Side-chain changes in a nanobody designed against a carrier domain-containing protein

The target was a carrier domain-containing protein from Bordetella genomosp. 5.

Target sequence: MGAPYRGSSAEAVFFVMSDIPTSDAVRHRIAALLEAEFGISAAALLADTAFTEIDSKFDSLALLEVQFLLEAEYKIEFPTMQPGDVLPVNVSELAAIVLERMQAHG

Starting nanobody, numbered sequentially along the chain: QVQLVESGGGLVQAGGSLRLSCAASGITSSIRVMGWYRQAPGKERELVAGISLSGDRTYYADSVKGRFTISRDNAKNTVYLQMNSLKPEDTAVYYCAARLPGETLKPYWGQGTQVTVSS

Predicted structure:
Amino acid sequence: MGAPYRGSSAEAVFFVMSDIPTSDAVRHRIAALLEAEFGISAAALLADTAFTEIDSKFDSLALLEVQFLLEAEYKIEFPTMQPGDVLPVNVSELAAIVLERMQAHG
Amino acid sequence: QVQLVESGGGLVQAGGSLRLSCAASGITSSIRVMGWYRQAPGKERELVAGISLSGDRTYYADSVKGRFTISRDNAKNTVYLQMNSLKPEDTAVYYCAARLPGETLKPYWGQGTQVTVSS
């Protein structure tokens, strides 16, 4: 396990070209975080089983905690929820949000 | 035994302000996340604001963003909701909820405090 690298300017330029992880890498990291923090199966998460099917007590507050964990991990901000917006229901939907926010340069 | 107790609700005219408090007791570890929910008559309970353990991450529903501010005092295990520029649409019972370390995903809930905004 390695710490995040803070390299020189030359390595920073090279690293920028490869900073965006794959969807599968993000999915695996999300599954590991949720298993560690909530004790739910990484295998079920990676199978894209809906969070509420894995545990019916998974609610909007649990999802908010997940949002906070991912924002800290990936240095992003999730979009503000609008009335009528559908909450992410599984790991692939969360990974899509994370990747979209990482790609938005903002 | 963990308890959450809300306070600070009441009647206020539109444009006014209220400050809600949620005090947690019976806690031997840090609260992972706390949130404020509201439920108006005939409507579903909705999450309006939340705050992380460190206080460095916050969430606001779009309907309250810019008007409501959540903060926490970890030494007192208390979370506050400062509500400014109140509108009649903010009228609801406000509930505090918290997730603690442990195996269960089930949050702890407070009893609720009524906020009524008159025009």
């Amino acid at each position: 396990m390695g710490a995040p690298y803070r390299g020189s300017s030359a390595e920073a330029v090279f690293f920028v070209m490869s900073d965006i992880p794959t969807s599968d890498a993000v999915r695996h990291r999300i599954a590991a975080l949720l298993e560690a923090e909530f004790g739910i199966s990484a295998a079920a998460l990676l199978a894209d089983t809906a969070f509420t099917e894995i545990d019916s007590k998974f609610d909007s507050l649990a999802l908010l905690e997940v949002q906070f964990l991912l924002e800290a991990e990936y240095k992003i901000e999730f979009p503000t929820m609008q009335p009528g917006d559908v909450l992410p229901v599984n790991v692939s939907e969360l990974a899509a949000i994370v990747l979209e926010r990482m790609q938005a340069h903002g | 035994q963990v308890q959450l107790v809300e306070s600070g609700g009441g009647l206020v005219q539109a444009g006014g302000s209220l400050r809600l408090s949620c005090a947690a007791s019976g806690i031997t570890s840090s609260i992972r996340v706390m949130g404020w929910y509201r439920q108006a008559p005939g409507k579903e309970r909705e999450l309006v604001a939340g705050i992380s353990l460190s206080g460095d991450r916050t969430y606001y529903a779009d309907s309250v963003k810019g008007r409501f501010t959540i903060s926490r005092d970890n030494a007192k295990n208390t979370v506050y909701l400062q509500m400014n520029s109140l509108k009649p649409e903010d009228t609801a019972v406000y509930y505090c909820a918290a997730r603690l370390p442990g195996e269960t995903l089930k949050p702890y809930w407070g009893q609720g405090t009524q906020v009524t905004v008159s025009s």

All structures and binding effects reported here were predicted by computation, and none is an experimental finding.

If T104G were made in CDR3 of the starting binder, binding would probably be improved. Threonine had only grazed target K57, whereas glycine lay lightly against target E37 and F38. Losing the side chain may have let the loop settle there. This candidate became the incumbent.

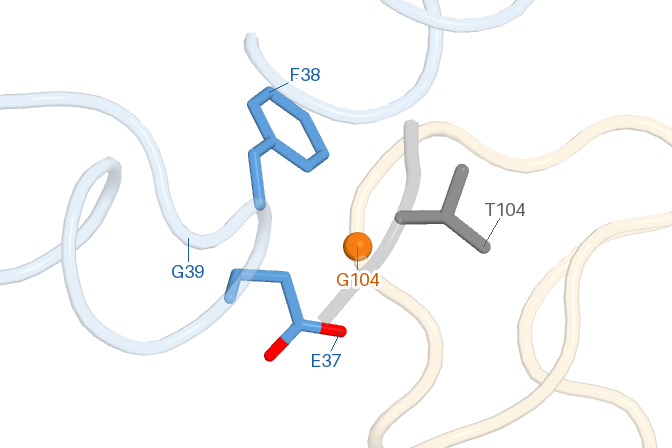
T104G near target E37, F38 and G39, with the old binder laid onto the new pose; in close-ups, old side chains are gray, new ones orange and target residues blue. The close-ups each come from a single predicted structure, whose polar contacts are dashed; the discussion ignores those that don't recur across predictions.

Introducing G104V was predicted to lower binding sharply. Valine pressed against target F38 and E65, but binder R32 lost its packing with E65. The branched side chain probably disturbed the fit that glycine allowed.

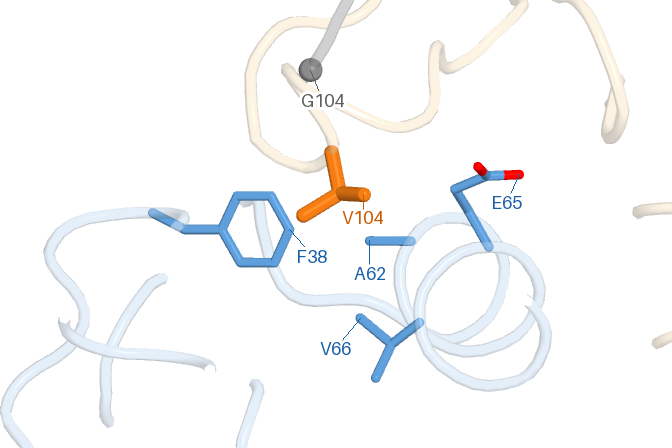
G104V with target F38, A62, E65 and V66, the old binder laid onto the new pose.

For L105N in CDR3, the predicted direction of binding was downward. Leucine had nestled among target F38, D55, K57 and F58. Asparagine hydrogen-bonded to D55 but lost K57 and F58, suggesting that a polar bond was a poor exchange for hydrophobic contact here.

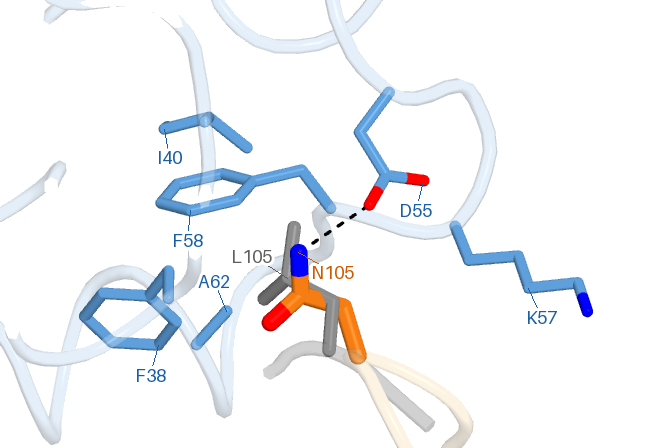
L105N with target F38, D55, K57 and F58.

The modelled interaction of G50D+S52I+L105V lost much strength against the incumbent. In CDR2, aspartate replaced a barely engaged glycine, hydrogen-bonding to target S60 and touching L61, while isoleucine added target L64 to serine's contact with F68. Valine kept leucine's partners. Binder Y37 and L47 both lost packing with target L61, possibly displaced by the aspartate, although no change was isolated.

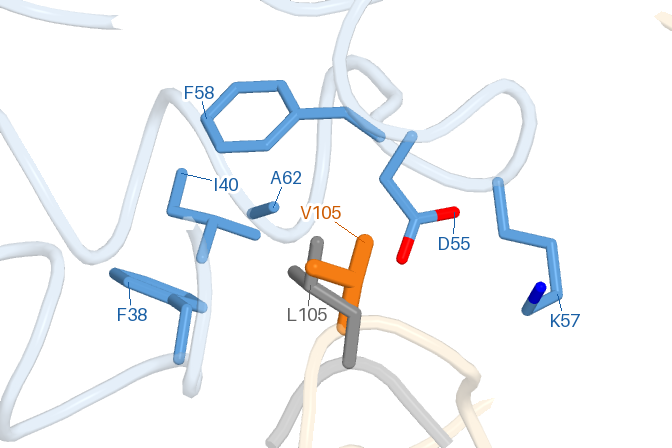
L105V with target F38, D55, K57 and F58.

In predicted binding, L105F put the binder on par with the incumbent. The ring gave up target K57 but reached I40, F51 and A62, and the residue made a backbone hydrogen bond to D55. Binder R32 lost its salt bridge to target E65, which may have offset the fuller packing. Leucine was retained.

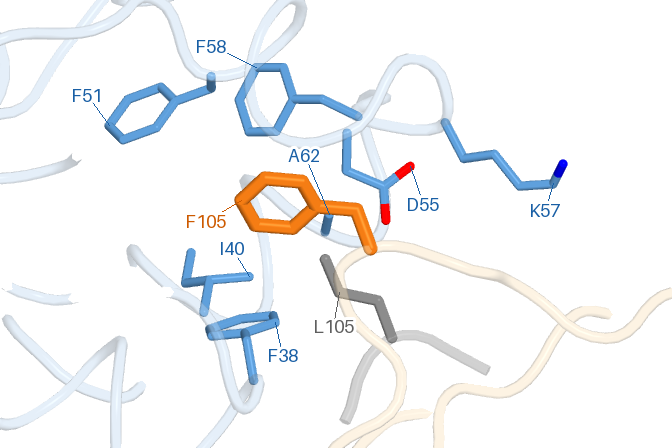
L105F with target F38, I40, F51, D55, F58 and A62.

With G104D in place, the target was predicted to be engaged less well than by the incumbent. Aspartate formed a salt bridge with target K57 instead of lying beside E37 and F38. The charge pair apparently did not make up for giving up glycine's close approach.

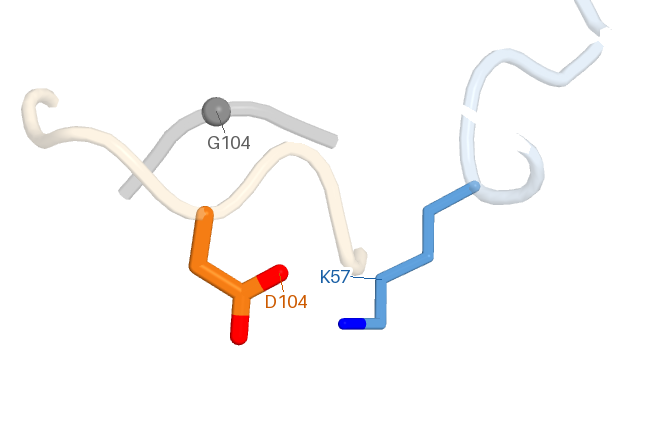
G104D with target K57, the old binder laid onto the new pose.

If S52R+L53I+L105F were made, binding would probably be improved. Arginine kept serine's contact with target F68 and added a hydrogen bond to its backbone. Position 53 stayed off the target, and phenylalanine sat as before. Binder Y59 and D62 gained hydrogen bonds with target M81 and Q82, respectively. Since L105F alone had been neutral, the gain presumably required at least one CDR2 change. All three were carried into the new incumbent.

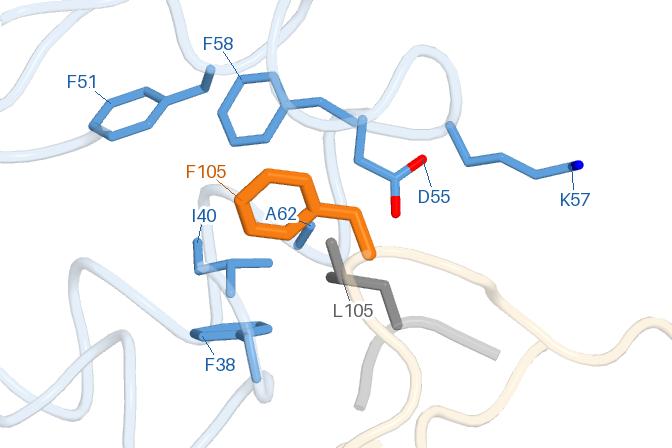
L105F among target F38, I40, F51, D55, F58 and A62.

Introducing F105I was expected to lower binding greatly. Isoleucine picked up target K57 but lost F51, A62 and the backbone bond to D55, and the new bonds to M81 and Q82 also disappeared. Because leucine had matched phenylalanine earlier, branching close to the backbone was a likelier problem than the missing ring.

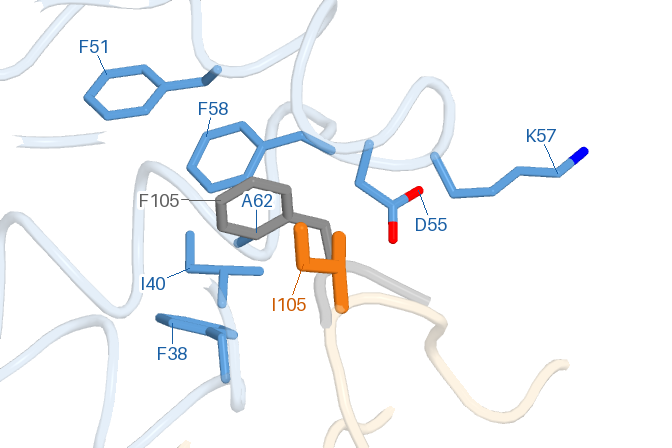
F105I with target F38, I40, F51, D55, K57, F58 and A62.

For G35N+Y59G+R99L, predicted binding moved steeply downward. The candidate could not be reliably placed on the target, so only the old contacts were informative. Binder G35 had lain close to target L61, and binder Y59 had contacted target L64, T80 and M81. Binder R99 had rested against target F38, L61 and A62 while pairing with E65, a salt bridge that leucine cannot form. The individual costs were unresolved.

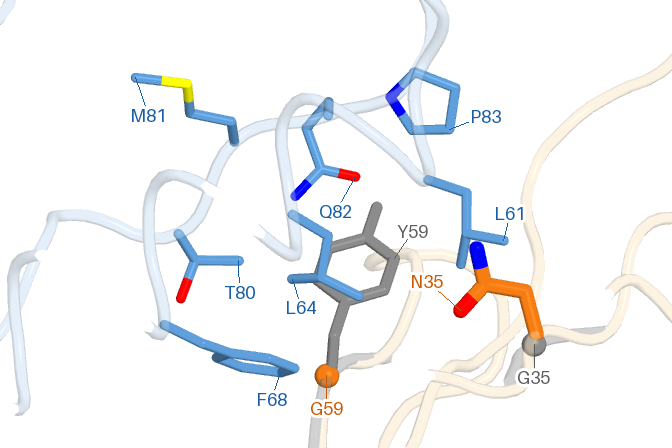
Y59G and G35N with target L61, L64, T80 and M81, the variant laid onto the earlier design's pose.

The interaction of G35L+E103I+G104M was predicted to be far weaker than the incumbent's, and no dependable binding geometry emerged. Binder E103 had only brushed target F38 and D55, but G104 had by now formed a backbone-to-backbone hydrogen bond with F38. Replacing either glycine with a bulky residue could have crowded the interface.

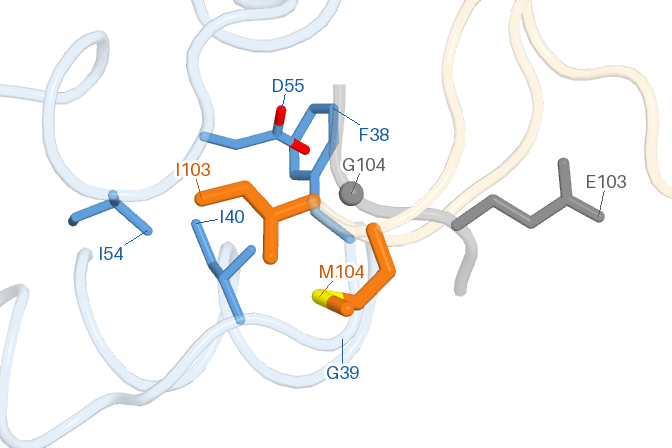
E103I and G104M with target F38, G39, I40 and D55, the variant laid onto the earlier design's pose.

In terms of binding, R57W+Y59G+A98P was predicted to be inferior to the incumbent. Tryptophan spread over target L61, L64 and F68 but gave up arginine's salt bridge to E71. Glycine kept none of tyrosine's contacts, and proline lost alanine's slight contact with target L61. Binder R99 gained a salt bridge to target D59, yet the losses apparently outweighed the additions.

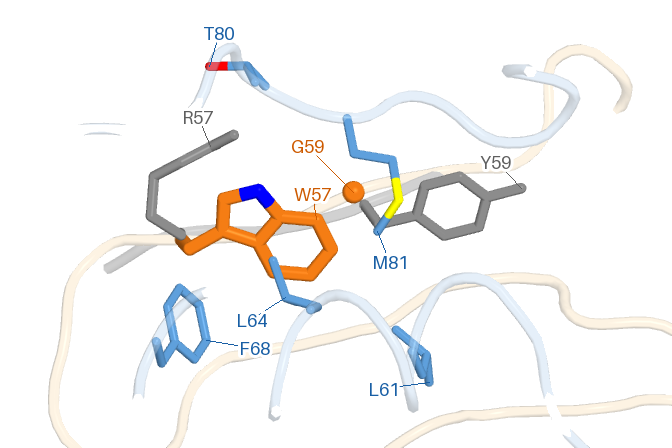
R57W and Y59G with target L61, L64, F68, T80 and M81, the old binder laid onto the new pose.

With M34V in CDR1, the target was modelled as engaged about as well as by the incumbent. Both residues made only marginal contact with target L61, consistent with a small role in recognition. The change was not kept.

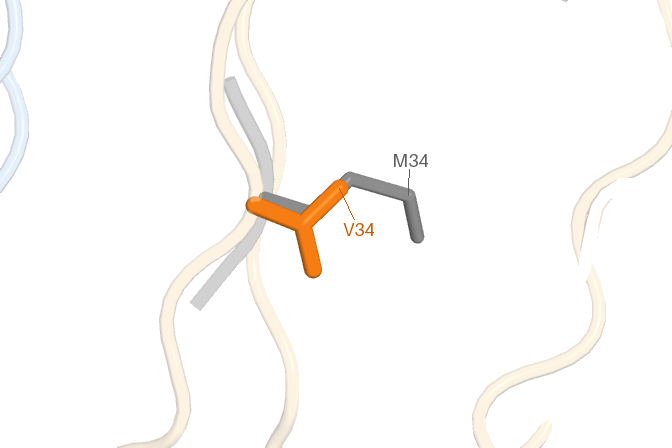
M34V, with no target residue close enough to be drawn.

If G104F were made, binding would probably be severely compromised. The complex could not be modelled with confidence. A large ring likely left no room for the backbone approach that had bonded glycine to target F38.

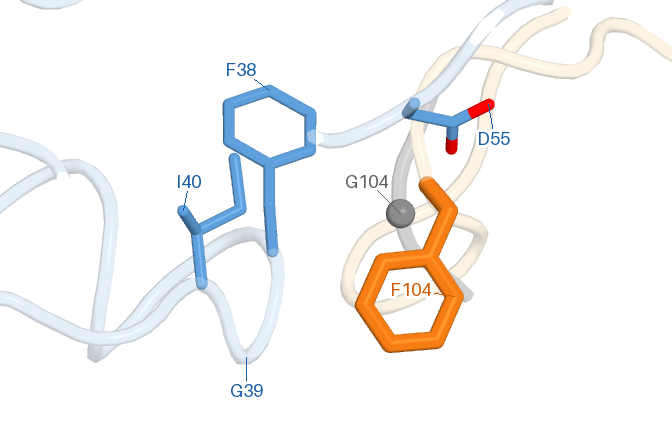
G104F with target F38, G39, I40 and D55.

Introducing G50M was predicted to lower binding markedly. Glycine had just touched target L64, while methionine contacted L61, L64 and F68. However, the hydrogen bonds to target M81 and Q82 were lost, as was the packing of binder R32 with target E65. Even a hydrophobic side chain seemed to act as a wedge on this hydrophobic surface.

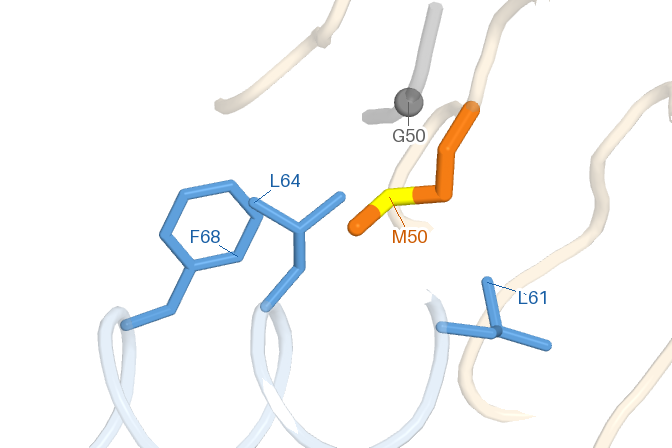
G50M with target L61, L64 and F68.

For V33F+R52K+G104D, the computed direction was strongly downward, with no trustworthy placement of the binder. Valine had fitted against target L61, E65 and F68, arginine had bonded to the F68 backbone, and glycine to that of F38. G104D had already been unfavorable alone, and the larger residue at binder position 33 may have added crowding.

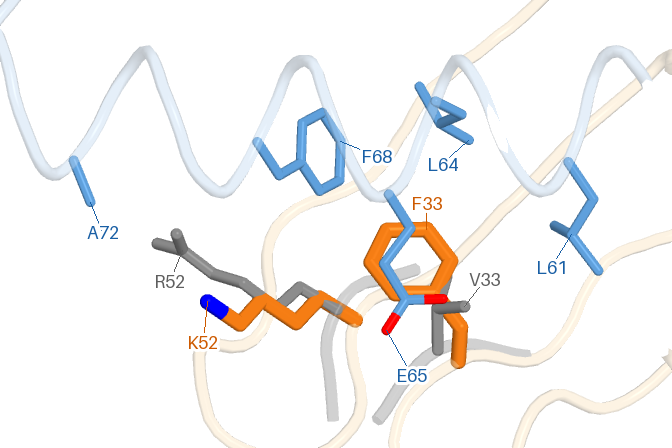
V33F and R52K with target L61, L64, E65, F68 and A72.

The predicted interaction of T28I+P101R+P107S kept roughly the incumbent's strength. Position 28 remained out of contact, and both prolines had been peripheral. Arginine formed a salt bridge with target E37 and a hydrogen bond to the A36 backbone, while serine bonded to target D59. Binder Y37 lost its own bond to that aspartate, so contacts may partly have been exchanged. The incumbent stood.

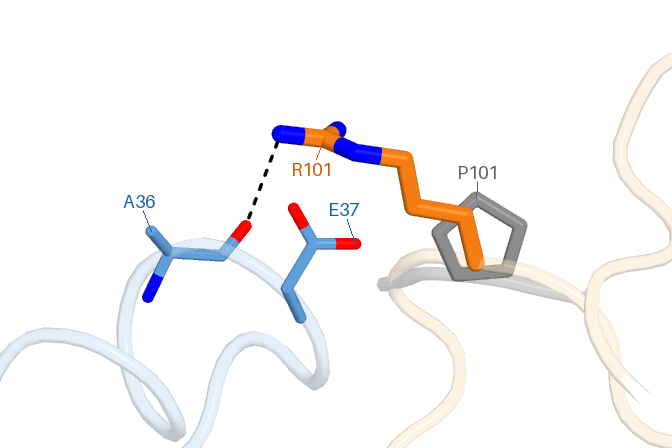
P101R with target A36 and E37.

In predicted binding, A97F+P101S+F105Q made the binder far inferior to the incumbent, and its position on the target was uncertain. Alanine had lightly touched target L61, and proline target E37. Glutamine removed the ring from the hydrophobic pocket around target F38, echoing L105N, although the bulk added at position 97 could also have contributed.

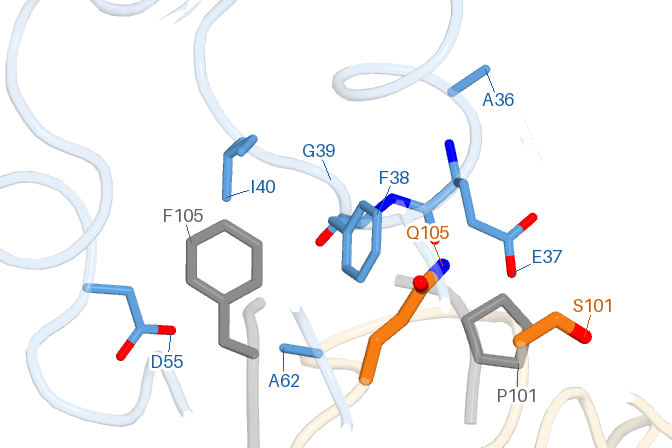
F105Q and P101S with target E37, F38, I40, D55 and A62, the variant laid onto the earlier design's pose.

With R57V+Y59K+G102I in place, the target was predicted to be engaged better than by the incumbent. Valine kept arginine's contact with target F68, and lysine took over the salt bridge to E71. Lysine also lay along target L64 and F68 and bonded to the F78 backbone, whereas tyrosine had bonded to that of M81. Isoleucine preserved glycine's backbone bond with target E37 and added contact with G39. The three changes were not separated, and all were kept.

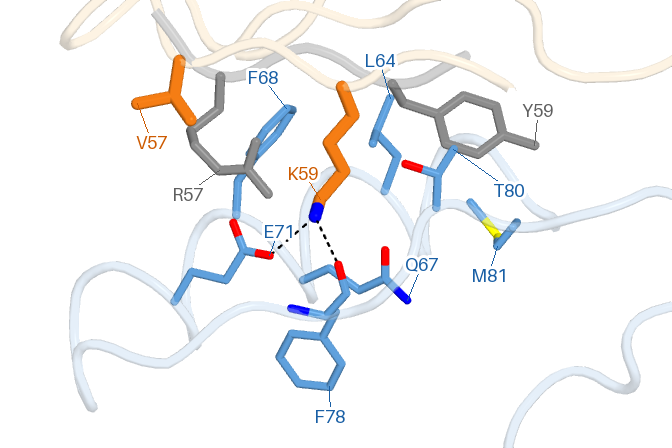
Y59K and R57V with target L64, F68, E71, F78, T80 and M81.

This candidate was the best overall, with a confidently modelled interface and far better predicted binding than the start. It carried S52R+L53I+R57V+Y59K+G102I+T104G+L105F.

Final sequence: QVQLVESGGGLVQAGGSLRLSCAASGITSSIRVMGWYRQAPGKERELVAGIRISGDVTKYADSVKGRFTISRDNAKNTVYLQMNSLKPEDTAVYYCAARLPIEGFKPYWGQGTQVTVSS

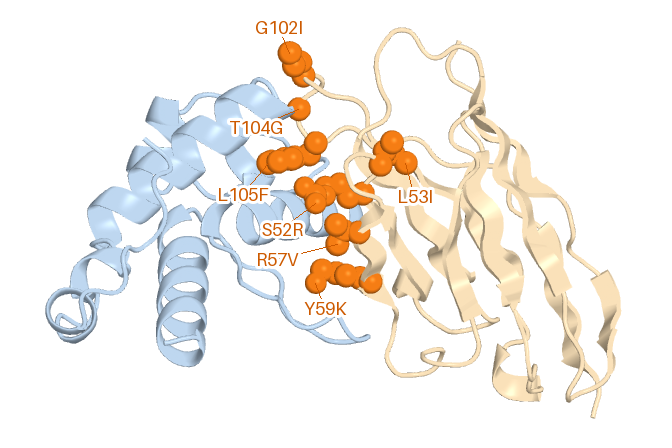
The final complex, with the target pale blue, the binder pale orange and side chains that differ from the start as orange spheres.

Overall, the predictions favored a binder that covered two hydrophobic regions of the target. The pocket around target F38 and F58 suited phenylalanine or leucine at binder position 105, and glycine at 104 accompanied backbone bonding of CDR3 to target E37 and F38. The helical face bearing target L61, L64 and F68 was covered by binder V33, Y37, L47, R52, V57 and K59. Positive side chains met the neighboring acids, with binder R32, R99 and K59 pairing with target E37, E65 and E71, respectively. The predictions disfavored replacing binder G104, filling the space at G50, and placing asparagine or isoleucine at 105. Candidates that enlarged binder G35 or reduced position 59 to glycine also fared poorly, though only in combination with other changes. Added contacts brought little where they displaced existing ones.